Fitting a minibinder to the helical face of a phasin domain

The site on this phasin domain-containing protein, from unclassified Gammaproteobacteria, posed a problem of mixed chemistry. Leucine, methionine and alanine lay along its helices among glutamates and polar amides, so a binder had to cover greasy surface without leaving buried polar groups unpaired. All structures and outcomes here were computed, and none had experimental backing.

Target sequence: MANDITKQWDEISKTAIESMKELGSINTTVIEKLTEQQLAVLNTCMQASQKELDLAASEKNIRDPQSLLAAQAELVAEYNSRLMNIVQSTGGILMNCNNEITDWADKGISVAQKSATKASPITIKKTAKKKTKKK

Starting binder, 72 residues with two helices facing the target: SDSSSSSERIKKYKEKLKKFVSEAKKILDKINKLAEKVAAGGGGGSIAAIFLSRLKFKVTMLIIILETLIAN

Here is the predicted structure of the unmutated complex.
Amino acid sequence: MANDITKQWDEISKTAIESMKELGSINTTVIEKLTEQQLAVLNTCMQASQKELDLAASEKNIRDPQSLLAAQAELVAEYNSRLMNIVQSTGGILMNCNNEITDWADKGISVAQKSATKASPITIKKTAKKKTKKK
Amino acid sequence: SDSSSSSERIKKYKEKLKKFVSEAKKILDKINKLAEKVAAGGGGGSIAAIFLSRLKFKVTMLIIILETLIAN
């Protein structure tokens, strides 16, 4: 009796520890992926600056400022497209994180219900009606 | 128990930021040289000169942001 309860609590404790490790892994992965998105933004800004300098360094564009402004407008359109892709990727990371946390939570609820059913007298209510310690 | 692994990831991130600072400073030097060439050609008030002045400001701000991230 006491040994069975002690073994159940030890099993619940191990399961809780594994659940906490899993949640910690999800959090770490999300932070790493969001850091990669931040580096992608910085790389895009660097590439934009280099391309704008290349536009200004072109002899054609120095001699014809309207050509310079037109080329810059095309570059801005490209940058907006690249930044939109990063926003969409960031949204995908956040949505996947939400799904993983939901799955983690559902797993934790299922395990808690399974453990409560084993320890609860509800399943054996017919056989041991006064088994519950609310006595 | 992964504090050394987290410290290594922060170090790698800062090394990448330092590479961006080095590249941005090279771009800034080239902007300054081109602006001098444009001014020497009598274009100091031109659209090209204004473009370069604006680009210099943006790259300078990028360098400040990157150095702030490295320091923190």

A script chose substitutions in the binder, and each design was built on and compared with the best so far, called the working design.

The first design changed Ala24 to Ile in helix 1, where the alanine sat against target Met46. With isoleucine there, the complex was predicted to be far less stable. No reliable binding arrangement emerged, perhaps because a branched side chain needed more room than the methyl group had occupied.

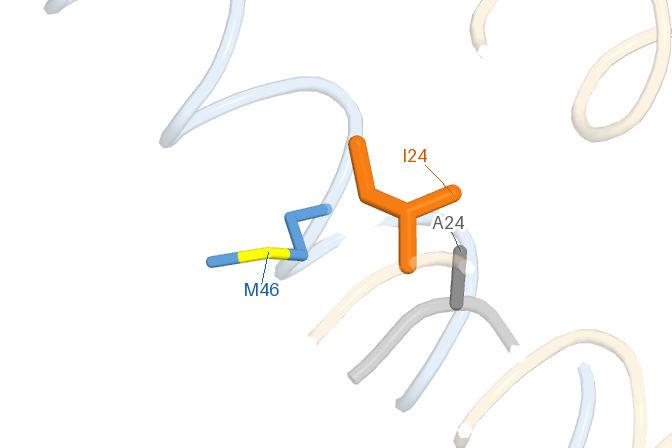
Binder Ala24 to Ile beside target Met46, with the old side chain gray, the new one orange and the target blue. These views use one predicted model apiece and draw its polar contacts as dashes; the text follows the consensus of the predictions, so the two can differ.

Next came Tyr13 to Gly. This helix 1 tyrosine lay on target Thr35 and Leu39 and hydrogen-bonded to target Gln38. Honestly, the modelled mutant looked like a large step backward. Its placement was uncertain, probably because glycine supplied neither ring nor hydroxyl.

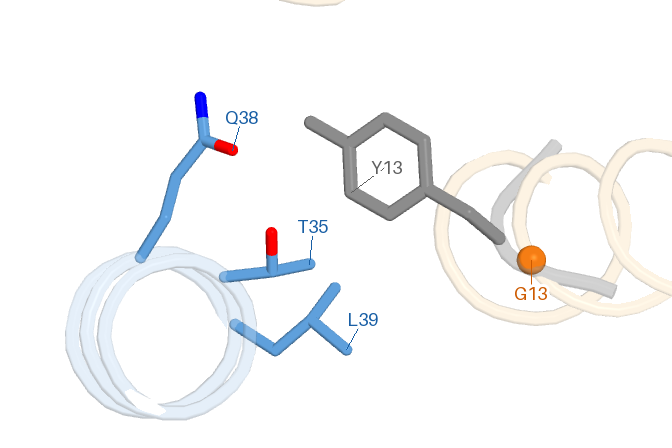
Tyr13 to Gly, with target Thr35, Gln38 and Leu39.

Ile47 to Pro altered a helix 2 residue that touched target Pro65 and Leu69. This substitution greatly weakened predicted affinity and left no convincing complex. Proline offers less hydrophobic reach and restricts the backbone, and either could have mattered.

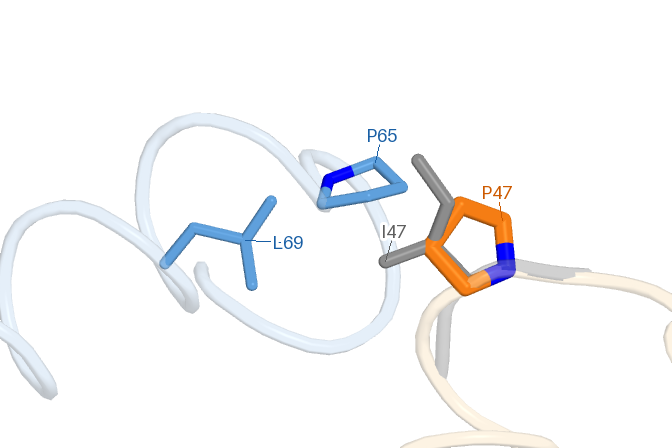
Ile47 to Pro, with target Pro65 and Leu69.

Phe51 to Val replaced a helix 2 ring nestled among target Glu52, Ala56, Leu68 and Gln72. The variant was expected to bind far more weakly than the working design. It could not be placed reliably, and valine was plausibly too short to span those residues.

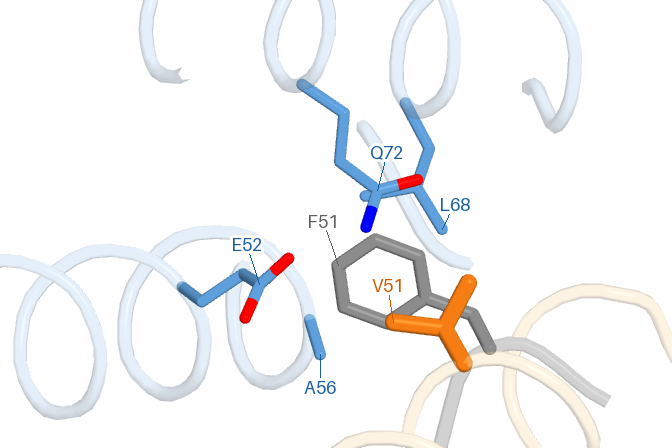
Phe51 to Val, with target Glu52, Ala56, Leu68 and Gln72.

Tyr13 to Leu and Ala24 to Leu came together, the tyrosine having met target Thr35, Gln38 and Leu39, and the alanine target Met46. With both, computed affinity fell steeply. No clear interface remained, and either the missing tyrosine or crowding at position 24 could have been responsible.

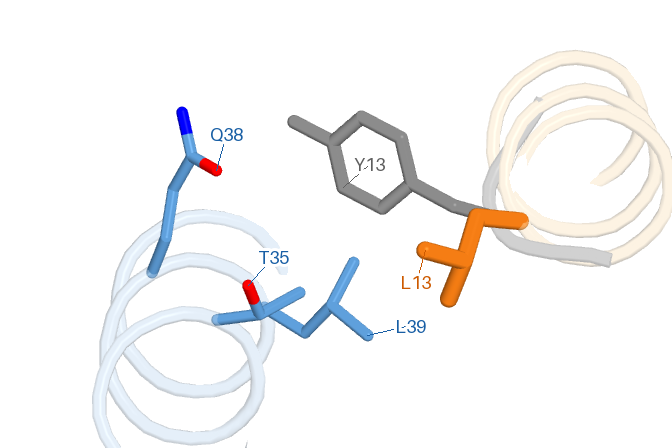
Tyr13 to Leu, with target Thr35, Gln38 and Leu39.

The next design carried Tyr13 to Arg alone, replacing the ring beside target Thr35, Gln38 and Leu39. The predicted verdict was a badly impaired binder. Its position was unresolved, suggesting that a flexible, charged hydrogen-bond donor could not stand in for tyrosine.

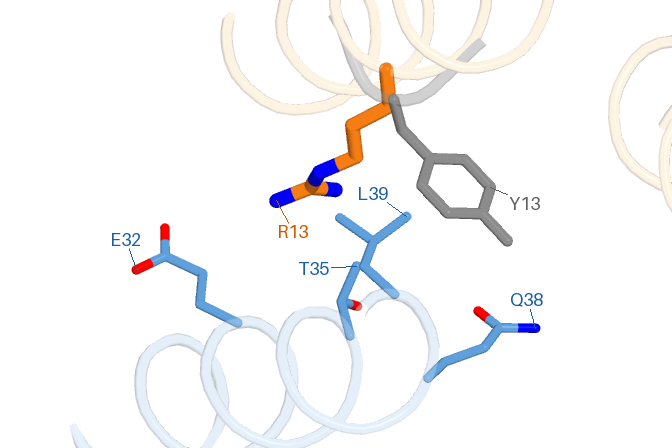
Tyr13 to Arg, with target Glu32, Thr35, Gln38 and Leu39.

Lys16 to Arg changed a helix 1 residue that only grazed target Leu39. Once the binder acquired it, the complex was predicted to be more stable. Arg16 rested against that leucine, probably helped by its longer reach and flat guanidinium group. This became the working design.

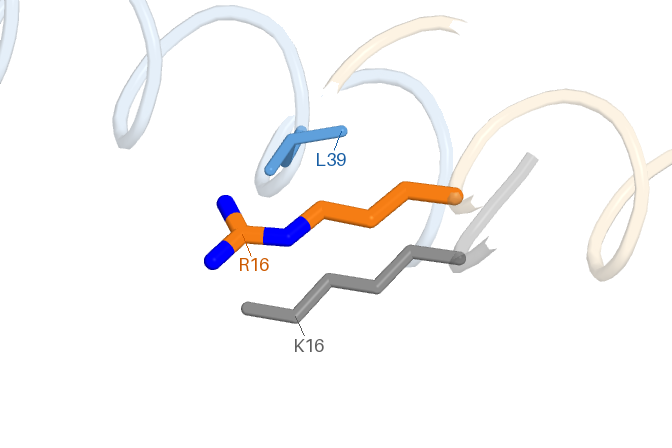
Lys16 to Arg, with target Leu39.

Tyr13 to Phe followed, with the tyrosine now lying against target Thr35 and Gln38 and still hydrogen-bonded to the latter. Frankly, the prediction looked like a major setback. No dependable complex formed although only the hydroxyl had gone, which pointed to that hydrogen bond as important.

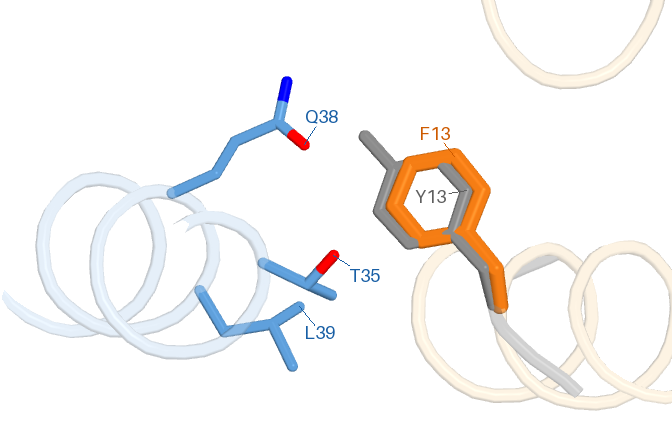
Tyr13 to Phe, with target Thr35, Gln38 and Leu39.

Another design combined Ile31 to Trp, Lys37 to His and Leu62 to Trp. Ile31 had touched target Leu53 and Leu62 target Met46, while Lys37 had no regular partner. The set sharply weakened predicted affinity, and the binder found no definite seat. The tryptophans may have overfilled the interface, but no substitution was isolated.

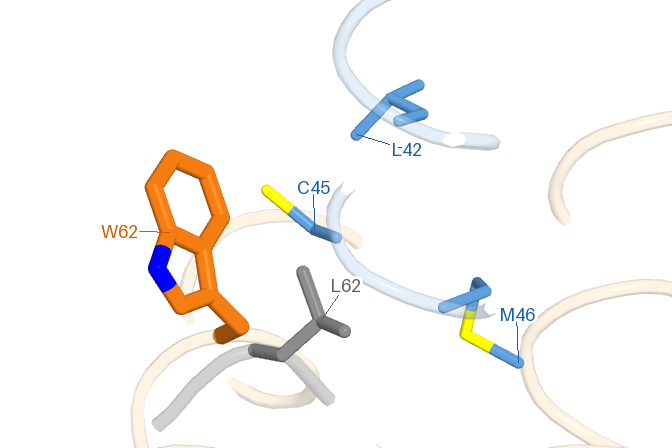
Leu62 to Trp, with target Leu42, Cys45 and Met46.

Asp2 to Pro was paired with Ala48 to Arg. Asp2 lay in a loop without lasting target contact, and Ala48, in helix 2, brushed target Leu68. The variant was expected to bind more strongly than the working design. Arg48 hydrogen-bonded to the backbone of target Ala56 and leaned on target Ile62, while Pro2 gained no steady partner. Arginine's polar tip and aliphatic stem offered the likelier explanation, though the pair was never separated. Both were carried forward.

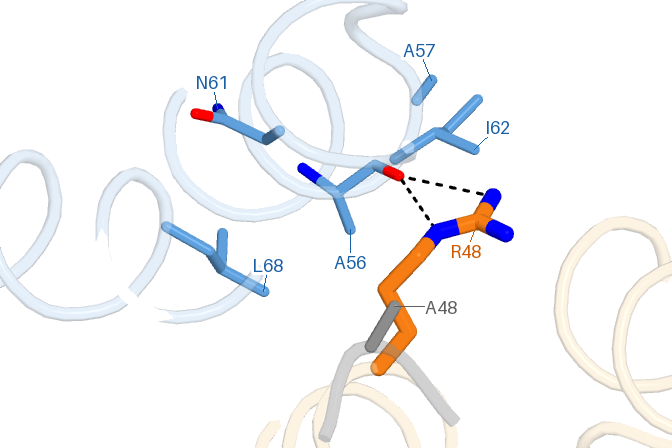
Ala48 to Arg, with target Ala56, Ala57, Asn61, Ile62 and Leu68.

Ile47 to Pro returned on this new background, where the isoleucine still met target Pro65 and Leu69. With proline, modelled affinity fell. Pro47 kept its contact with target Pro65 but lost Leu69, consistent with shorter reach. The drop was milder than before, possibly because the substitutions kept since then helped hold the complex together.

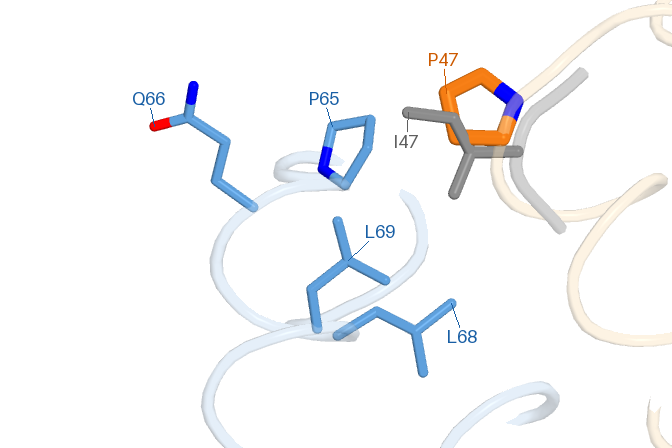
Ile47 to Pro, with target Pro65, Gln66, Leu68 and Leu69.

Glu23 to Tyr, Phe51 to Leu and Leu55 to Arg were entered together. Glu23 had skimmed target Met46, Phe51 had sat among target Glu52, Ala56, Leu68 and Gln72, and Leu55 had covered target Ser49, Glu52 and Leu53. The computed verdict was a severely impaired binder, with no trustworthy placement. Burying a charge at position 55 and losing the ring at 51 were both plausible causes.

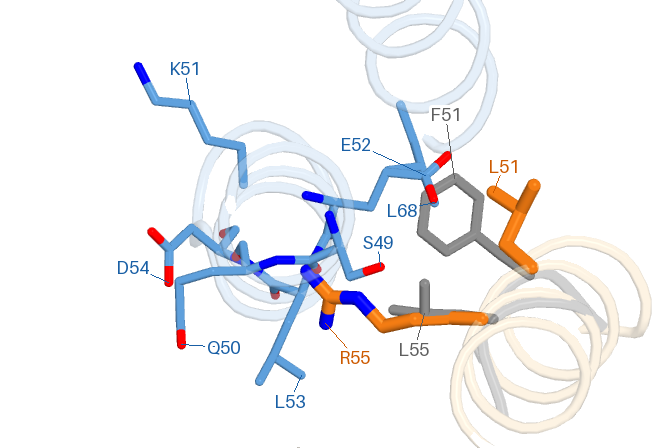
Leu55 to Arg and Phe51 to Leu, with target Ser49, Glu52, Leu53 and Leu68.

Then came Arg9 to Asn, Arg48 to Met and Phe51 to Leu. Arg9 had touched target Thr28 and formed a salt bridge with target Glu32, Arg48 had engaged target Ala56 and Ile62, and Phe51 had filled its usual niche. With these substitutions, the complex was predicted to be much less stable. Its geometry was uncertain, perhaps from the combined loss of a salt bridge, a hydrogen bond and a ring.

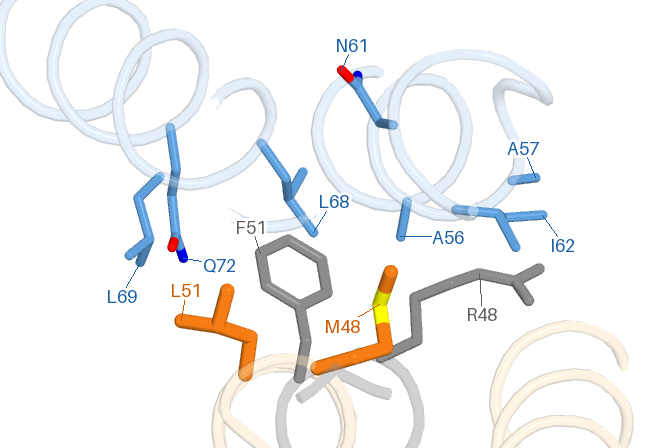
Arg48 to Met and Phe51 to Leu, with target Ala56, Ile62, Leu68 and Gln72.

Phe20 to Asn replaced a helix 1 ring spread over target Leu39, Leu42, Asn43 and Met46. Honestly, the modelled mutant looked like a wash. Asn20 hydrogen-bonded to target Asn43 and still touched Met46, while binder Leu62 picked up target Cys45. These gains may have offset the lost packing. The substitution was not kept.

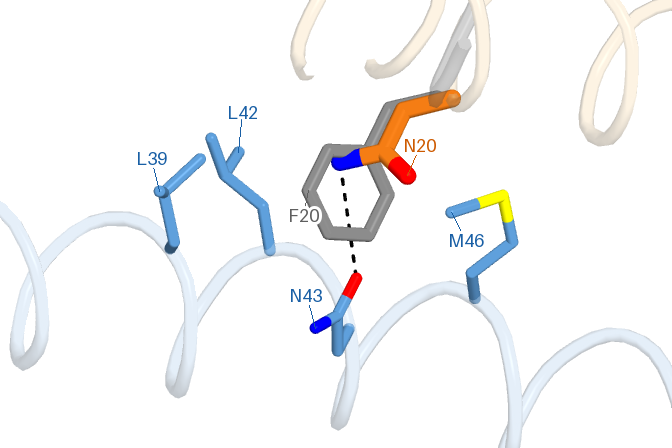
Phe20 to Asn, with target Leu39, Leu42, Asn43 and Met46.

Lys30 to Ile, Arg48 to Met and Leu66 to Trp changed residues that had contacted, respectively, target Leu53, target Ala56 and Ile62, and target Leu42. Together they greatly weakened predicted affinity, leaving no credible interface. Methionine could not make the arginine's hydrogen bond and tryptophan may have been too bulky, but the blame could not be divided.

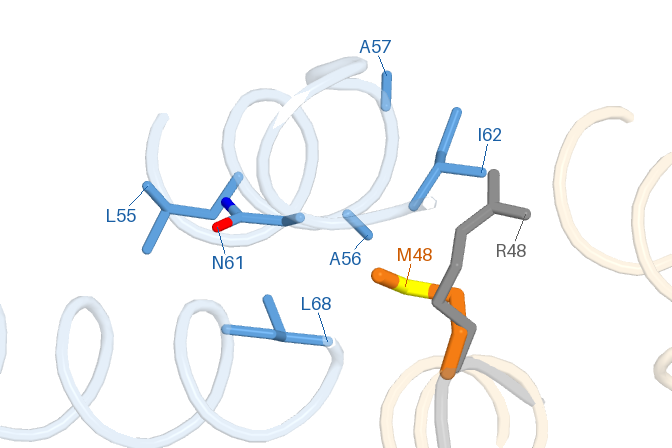
Arg48 to Met, with target Ala56, Ala57, Asn61 and Ile62.

Leu17 to Ile, Lys30 to Trp and Ile47 to Gln followed. Leu17 had lightly touched target Leu39 and Leu42, Lys30 had lain along target Leu53, and Ile47 had met target Pro65 and Leu69. The variant was expected to bind much more weakly than the working design. It had no settled orientation, and a polar amide at the hydrophobic position 47 was one possible reason among several.

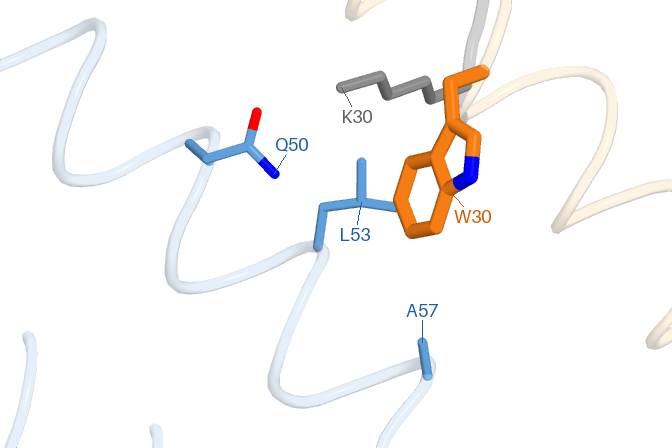
Lys30 to Trp, with target Gln50, Leu53 and Ala57.

Lys12 to Arg was joined with Leu66 to Phe. Lys12 had no persistent target contact, and Leu66 rested on target Leu42. With the pair, computed affinity stayed about where it was. Arg12 remained unengaged and Phe66 reached target Leu42 and Met46. Binder Leu62 gained target Cys45, but binder Phe20 lost target Leu39, so the changes may have cancelled. Neither substitution was retained.

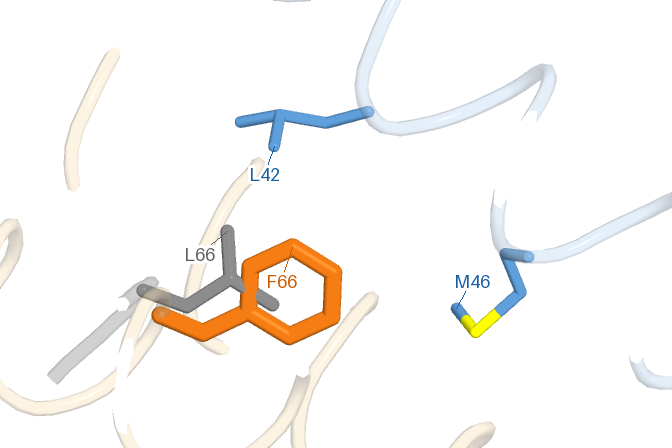
Leu66 to Phe, with target Leu42 and Met46.

Phe20 to Leu, Glu23 to Gln and Ile31 to Thr all fell in helix 1. Phe20 had covered target Leu39, Leu42, Asn43 and Met46, Glu23 had grazed that methionine, and Ile31 had pressed on target Leu53. The predicted verdict was an improved binder. Leu20, Gln23 and the unchanged binder Ile27 all lay against target Met46, binder Leu62 gained target Cys45, and Thr31 scarcely reached target Leu53. Closer packing around the methionine may have outweighed the lost contacts, though no single substitution could be credited. All three were kept.

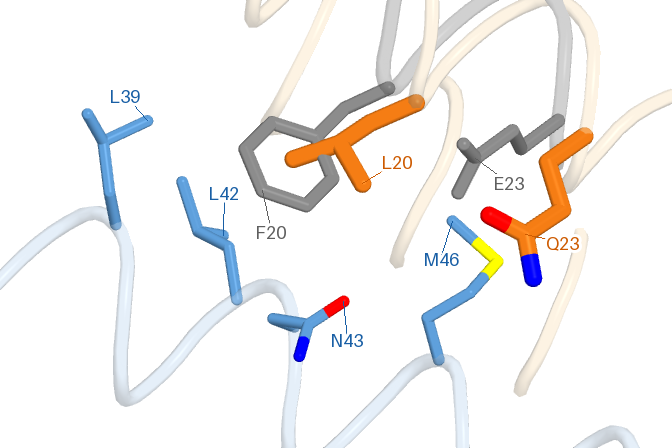
Phe20 to Leu and Glu23 to Gln, with target Leu39, Leu42, Asn43 and Met46.

That design was the best overall, predicted to be far better than the start and with a confidently modelled interface. It carried Pro2, Arg16, Leu20, Gln23, Thr31 and Arg48.

Final sequence: SPSSSSSERIKKYKERLKKLVSQAKKILDKTNKLAEKVAAGGGGGSIRAIFLSRLKFKVTMLIIILETLIAN

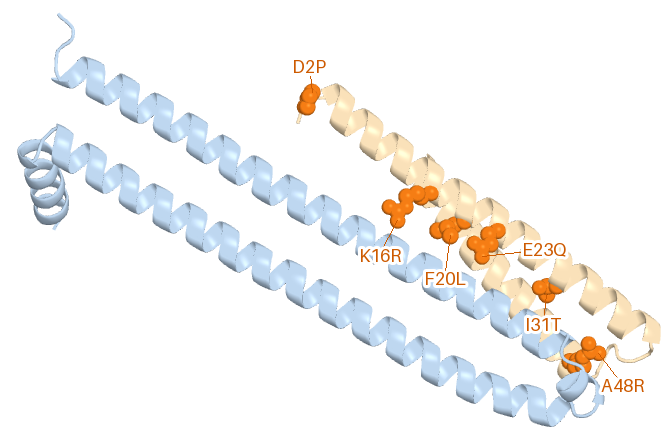
The whole final complex, with the target pale blue, the binder pale orange and side chains that differ from the start as orange spheres.

For this target, the predictions favored a closely fitted, largely hydrophobic middle. Binder Leu20, Gln23, Ala24, Ile27 and Leu62 surrounded target Met46, with a small residue preferred at 24 and no ring required at 20. Along helix 2 they favored isoleucine at 47 reaching target Leu69 and an aromatic ring at 51, with Leu55 against target Leu53 and either leucine or, apparently, phenylalanine at 66.

Around that middle, they favored polar side chains with definite partners. Binder Tyr13, bonded to target Gln38, tolerated none of the replacements tried. In the final model binder Arg9, Arg16 and Lys58 formed salt bridges with target Glu32, Glu36 and Glu52, respectively, and binder Arg48 reached the backbone of target Ala56. The predictions argued against removing the hydroxyl at 13, enlarging 24, shrinking 51 or placing proline at 47. Tryptophans at the interface, arginine at 55 and methionine at 48 also looked unfavorable, though they were seen only alongside other substitutions.